The target is mitochondrial cytochrome c oxidase subunit 12 from Neurospora crassa.

Target sequence: MSDDERVTKPFKFVTGVDARFPNVNQTKHCWQNYVDYHKCILAKGEDFAPCRQFWLAYRSLCPSGWYQRWDEQREAGNFPVKLE

Starting binder sequence: SEEEEIIIRKMLELLKENEKVLERLLRIILSRRAEIHGDSEEESEEIIKEVIEMIKEGDIEVVRIIVKMFQKFLGGSIEENYELVKELVAQ

The predicted pose of the binder on its target:
Amino acid sequence: MSDDERVTKPFKFVTGVDARFPNVNQTKHCWQNYVDYHKCILAKGEDFAPCRQFWLAYRSLCPSGWYQRWDEQREAGNFPVKLE
Amino acid sequence: SEEEEIIIRKMLELLKENEKVLERLLRIILSRRAEIHGDSEEESEEIIKEVIEMIKEGDIEVVRIIVKMFQKFLGGSIEENYELVKELVAQ
Repeated sequence: MSDDERVTKPFKFVTGVDARFPNVNQTKHCWQNYVDYHKCILAKGEDFAPCRQFWLAYRSLCPSGWYQRWDEQREAGNFPVKLE
Repeated sequence: SEEEEIIIRKMLELLKENEKVLERLLRIILSRRAEIHGDSEEESEEIIKEVIEMIKEGDIEVVRIIVKMFQKFLGGSIEENYELVKELVAQ
């Protein structure tokens, strides 16, 4: 499945918020999958199969309190990254 | 490594052929996840359903996620994960 931008551009989904999560390795990976999932579904639709790996990664591996808080931020319009 | 990639591909084939084993493996892992994170049974069922669908489609990346879950929640290596899968298939 690879658009030149979609597959080769995890860096397009990169956020500048590493300093917001002091436990850099674990938090960065969780944050990145969360952001990548939501960018993916907004760009390609919820039924686009390659988005599922990002969803599974953050849902299965990250504390639910983290992505539940991020969900609340998105819903309230307070999410720190533009998802477009 | 090359050895780990071989294991991942063998696990994919075993889990594709043995959906009941896949479900059982996931319930073992997700039971530990629920103990640690306090997550709901509904969340675990959602994950199980999606993983089963992805395995049926031959999505090898989901096997890598399963290995990471096993390592994180059960403390097991990829080799131990594979041995457990083989043991479950043999039952």

All structures and changes in binding described here are computed predictions, not measurements.

## Variant 1: E50->G

Problem: E50, in the binder's third helix, lies against target R52 and W55 and forms a salt bridge with R52. What does E50->G do?

Solution: The mutation is predicted to destabilize the complex, so the starting sequence remains the working design. Glycine only grazes W55 and gives up R52, while binder K68, M69 and K72 stop packing against target L61. Lost side-chain contacts and glycine's poor helix propensity probably both contribute.

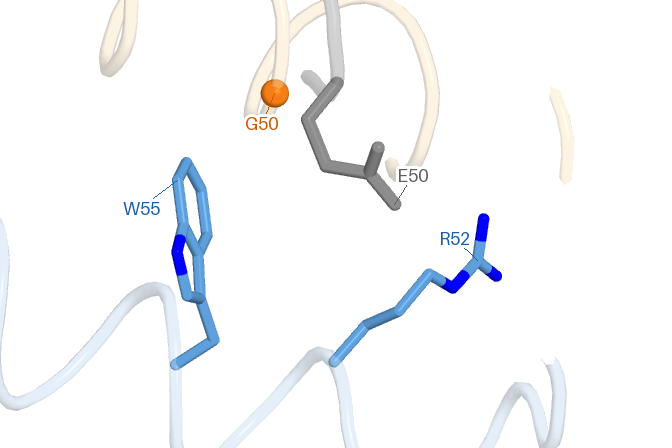
E50->G beside target R52 and W55, with the old side chain in gray, the new one in orange and target residues in blue. In every panel, a dashed line is a polar contact in that particular model; the text goes by what most predictions agree on, which may be fewer bonds.

## Variant 2: D39->M

Problem: Binder D39, in the loop between helices 2 and 3, hydrogen-bonds to target S64. How does D39->M fare?

Solution: Reduced affinity is the likely, though uncertain, prediction, and D39 stays. Methionine loses the S64 bond and merely brushes target R59. The links from binder E43 to target Y67 and from binder E46 to R59 also break, suggesting that aspartate helps position its neighbors.

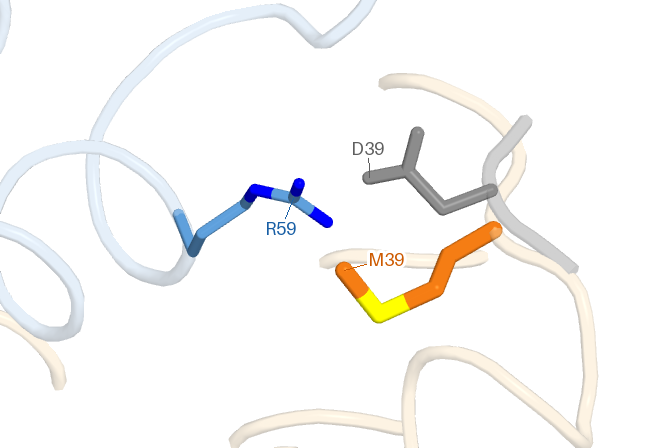
D39->M near target R59, with the old binder overlaid on the new pose.

## Variant 3: M69->Q

Problem: In helix 4, binder M69 rests on target S60 and L61. What follows from M69->Q?

Solution: A large destabilization is predicted, and methionine is retained. The variant cannot be placed reliably on the target, so contacts offer no explanation. A polar amide may be a poor substitute for a hydrophobic side chain next to L61.

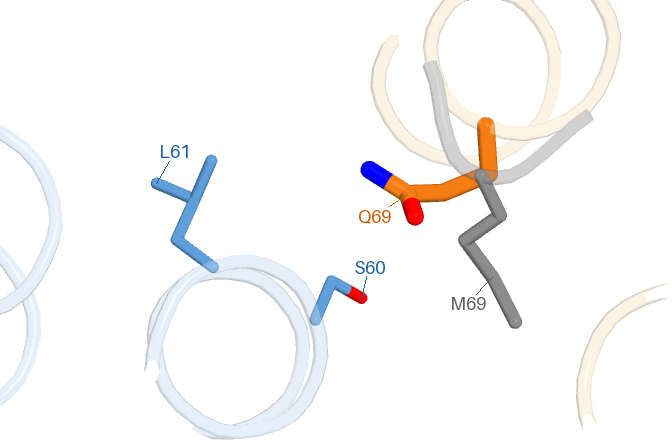
M69->Q with target S60 and L61.

## Variant 4: I65->F

Problem: Binder I65, a turn earlier in helix 4, contacts target L56 and A57. What is the effect of I65->F?

Solution: This mutation is expected to reduce affinity and is set aside. No dependable bound arrangement emerges, which leaves the cause open. Both side chains are hydrophobic, so one possibility is that the ring is too bulky for the space isoleucine fills.

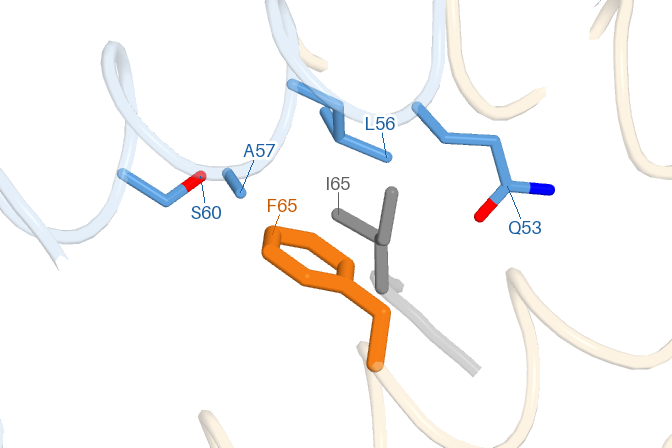
I65->F among target Q53, L56, A57 and S60.

## Variant 5: R33->K

Problem: From helix 2, binder R33 hydrogen-bonds to the backbone of target R59 and S60 and leans on S60. How does R33->K compare?

Solution: Lysine is predicted to stabilize the complex and enters the working design. It still touches S60, but its backbone bonds now go to target R59 and C62. Binder D39 adds a bond to the backbone of target S64, and binder E43 settles against target Y67. The compact ammonium group may fit these backbone carbonyls better than arginine's broad guanidinium.

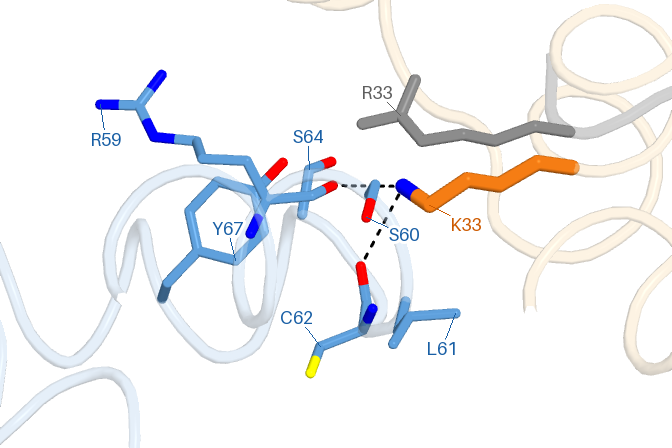
R33->K with target R59, S60, L61, C62, S64 and Y67.

## Variant 6: D39->S

Problem: Binder D39 now sits against target S64, hydrogen-bonding to both its side chain and its backbone. What happens with D39->S?

Solution: Affinity is expected to fall, so the working design keeps D39. Serine makes no lasting target contact, and binder K33 loses its bonds to the backbone of target R59 and C62. Although polar, serine probably lacks the reach and charge to hold S64 as a carboxylate does.

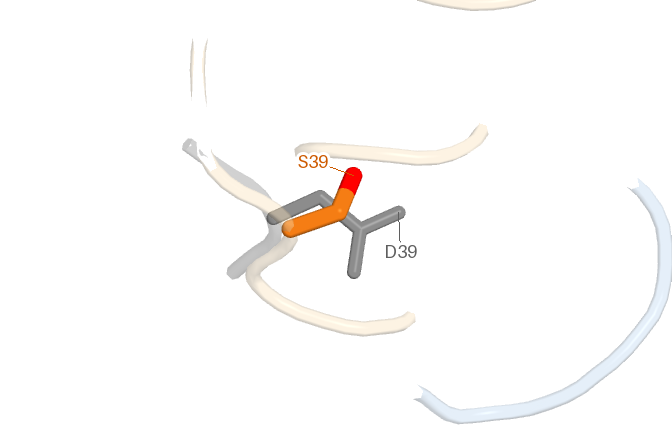
D39->S, with the old binder overlaid on the new pose and no target residue near enough to draw.

## Variant 7: M54->Y

Problem: Binder M54, in helix 3, nestles against target R52 and L56. What does M54->Y bring?

Solution: The prediction is a less stable complex, and M54 remains. Tyrosine keeps those contacts and adds hydrogen bonds to the backbone and side chain of R52. However, binder E50 loses its salt bridge to R52, and binder K68 leaves target L61. The new bonds apparently do not repay what is displaced.

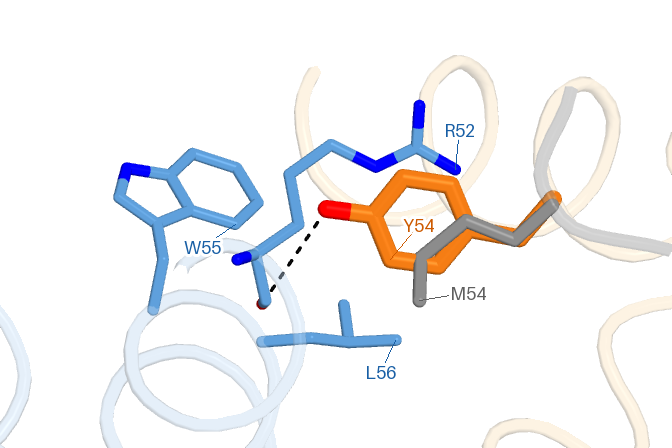
M54->Y beside target R52, W55 and L56.

## Variant 8: V62->A

Problem: V62, in the binder's fourth helix, touches target L56. Which way does V62->A move predicted affinity?

Solution: It is expected to enhance affinity slightly and joins K33 in the working design. Alanine hardly reaches L56, but the binder shifts: its H37 meets target C62, and its D59 forms a salt bridge with target R52. In exchange, binder E50 loses its bridge to R52 and binder M69 leaves target L61. The smaller side chain may permit a marginally better seating.

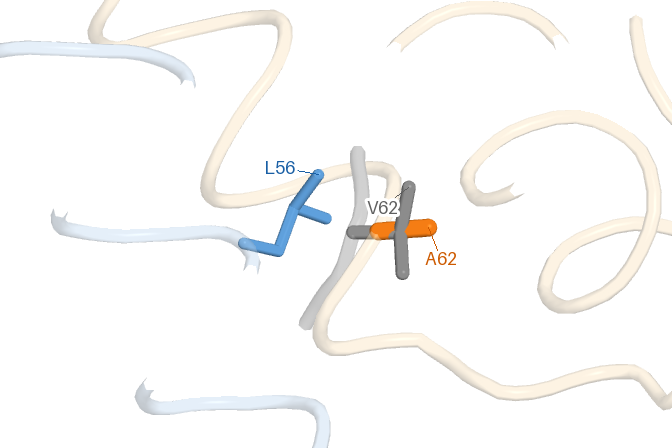
V62->A next to target L56.

## Variant 9: L74->A

Problem: Binder L74, in helix 4, has no persistent contact with the target. What is the result of L74->A?

Solution: The change is predicted to destabilize the complex and is not carried forward. Alanine does not engage the target either. Binder K72 gains packing against target Q26, while binder D39 loses packing against target S64. These shifts do not clearly explain the result; leucine may support the binder's own fold.

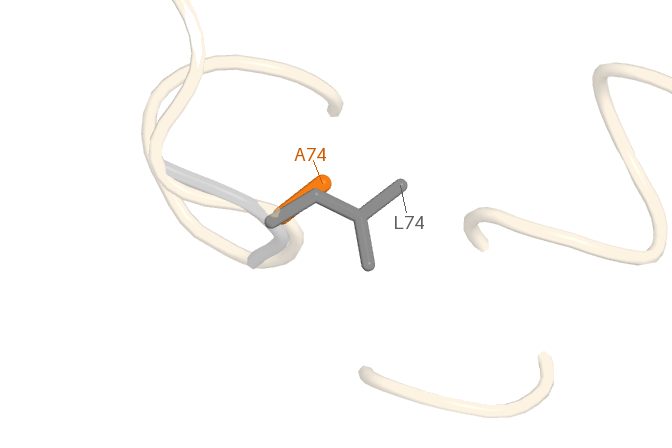
L74->A, with no target residue close enough to show.

## Variant 10: E50->Y

Problem: In the working design, binder E50 lies against target W55 without bridging to target R52. How does E50->Y perform?

Solution: Lower affinity is expected, so glutamate stays. Tyrosine contacts both R52 and W55, but binder E43 parts from target S64 and binder K72 loses a hydrogen bond to target Q26. Since glycine also falls short here, a negative charge near R52 may be useful even without a direct salt bridge.

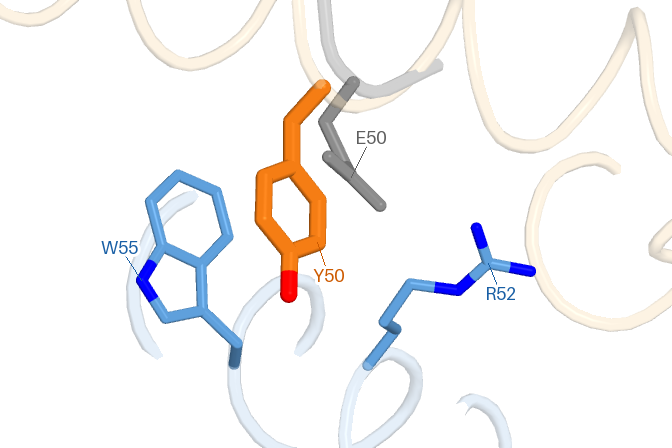
E50->Y with target R52 and W55.

## Variant 11: D39->Y

Problem: The binder's loop residue D39 still touches target S64 and bonds to its backbone and side chain. What comes of D39->Y?

Solution: Tyrosine is predicted to destabilize the complex greatly and is dropped. It bonds to the backbone of target R59 instead of S64, and the binder shifts, pulling its K33 and H37 off target C62. The large ring seems incompatible with the arrangement that aspartate supports.

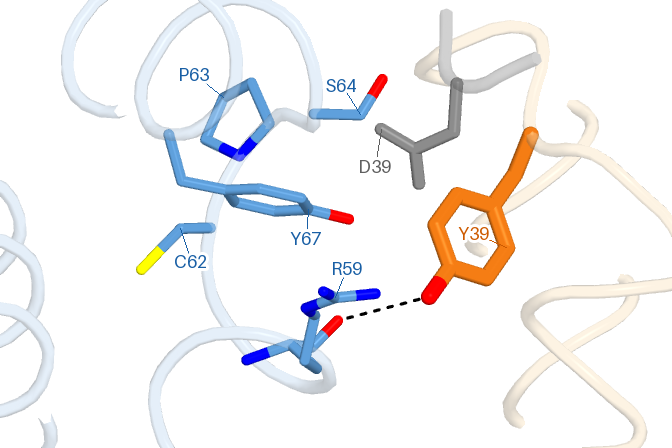
D39->Y among target R59, C62, P63, S64 and Y67.

## Variant 12: F73->Y

Problem: Binder F73, in helix 4, rests against target L61. What does the added hydroxyl of F73->Y do?

Solution: Predicted affinity is essentially unchanged, and the working design keeps F73. Tyrosine trades packing against L61 for a hydrogen bond to its backbone. Binder H37 also loses target C62, and binder K72 its bond to target Q26. The gain and the losses plausibly cancel.

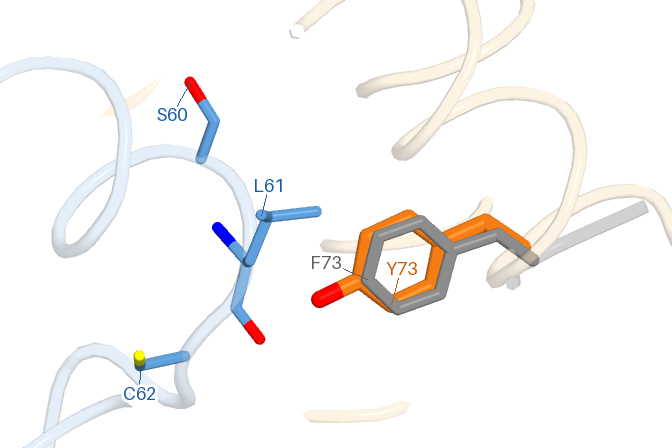
F73->Y beside target S60, L61 and C62.

## Variant 13: D39->P

Problem: With binder D39 packed against and hydrogen-bonded to target S64, how does the complex respond to D39->P?

Solution: A steep reduction in affinity is expected, and aspartate is again retained. Proline finds no stable partner, and as the binder shifts, its K33 and H37 lose target C62. Proline's side chain cannot hydrogen-bond to S64, and its constrained backbone may also distort the loop.

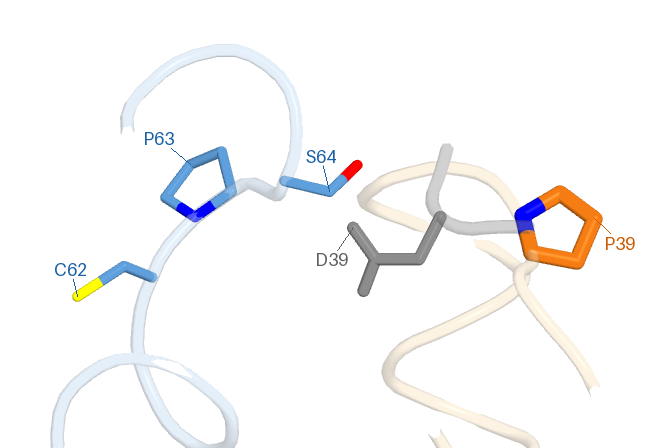
D39->P near target C62, P63 and S64.

## Variant 14: E61->F

Problem: Binder E61, in helix 4, makes no sustained contact with the target. What is the effect of E61->F?

Solution: The mutation is expected to enhance affinity and joins K33 and A62 in the working design. The ring lies against target Q53, although binder E43 loses contact with target S64. Phenylalanine probably extends the interface by covering a surface that glutamate leaves exposed.

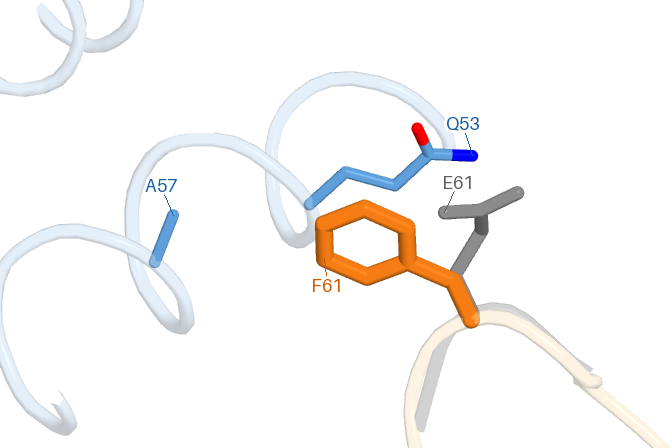
E61->F with target Q53 and A57.

## Variant 15: F61->Q

Problem: Binder F61 now contacts target Q53. How does F61->Q compare?

Solution: Glutamine is predicted to destabilize the complex, so F61 stays. The new residue still touches Q53, binder E43 regains target S64, and binder E50 again bridges to target R52. The contacts alone do not explain the decline, but a broad nonpolar ring may bury more surface than either glutamine or glutamate.

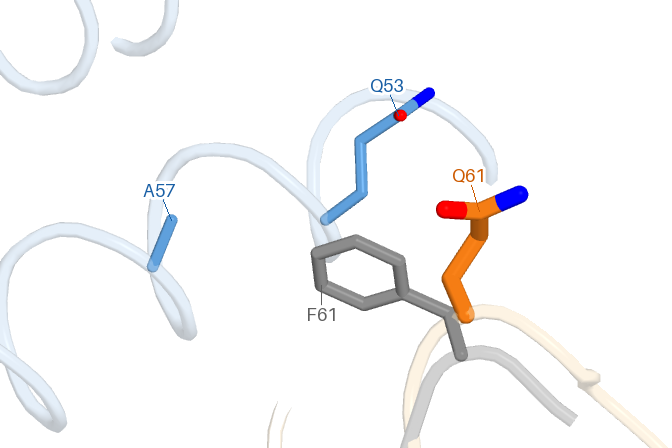
F61->Q with target Q53 and A57.

## The resulting design

The best design overall carries R33->K/E61->F/V62->A and is predicted to form a far more stable complex than the starting binder.

Final sequence: SEEEEIIIRKMLELLKENEKVLERLLRIILSRKAEIHGDSEEESEEIIKEVIEMIKEGDIFAVRIIVKMFQKFLGGSIEENYELVKELVAQ

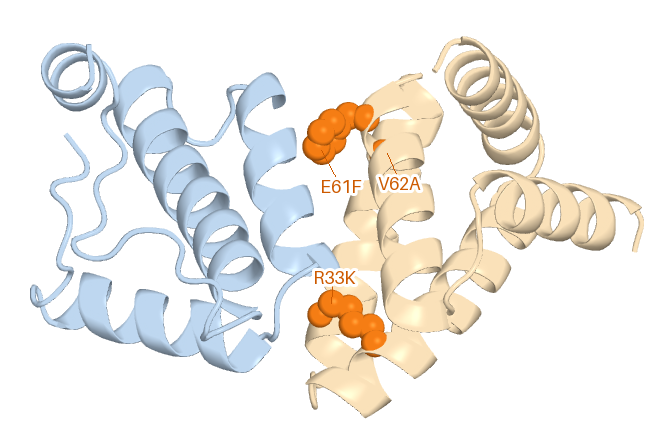
The whole final complex, with the target in pale blue, the binder in pale orange and side chains that differ from the start as orange spheres.

Along target residues R59 to S64, the predictions favor well-fitted polar groups: lysine at binder position 33 for the backbone of R59 and C62, and aspartate at 39 for S64. Serine, tyrosine, proline and probably methionine all do worse at 39. Acidic side chains face the target's arginines in the final model, with binder E43 and E46 pairing with R59, and binder E57 and D59 with R52, though no variant tests these positions.

Across target Q53 to L61, the predictions favor mostly hydrophobic binder residues of suitable size: methionine at 54 and 69, phenylalanine at 61, isoleucine at 65 and, by a small margin, alanine at 62. Position 73 accepts phenylalanine or tyrosine, while position 50 prefers glutamate beside target W55. They disfavor glycine or tyrosine at 50, tyrosine at 54, phenylalanine at 65, glutamine at 69, and trimming binder L74 to alanine, even though it has no lasting contact with the target.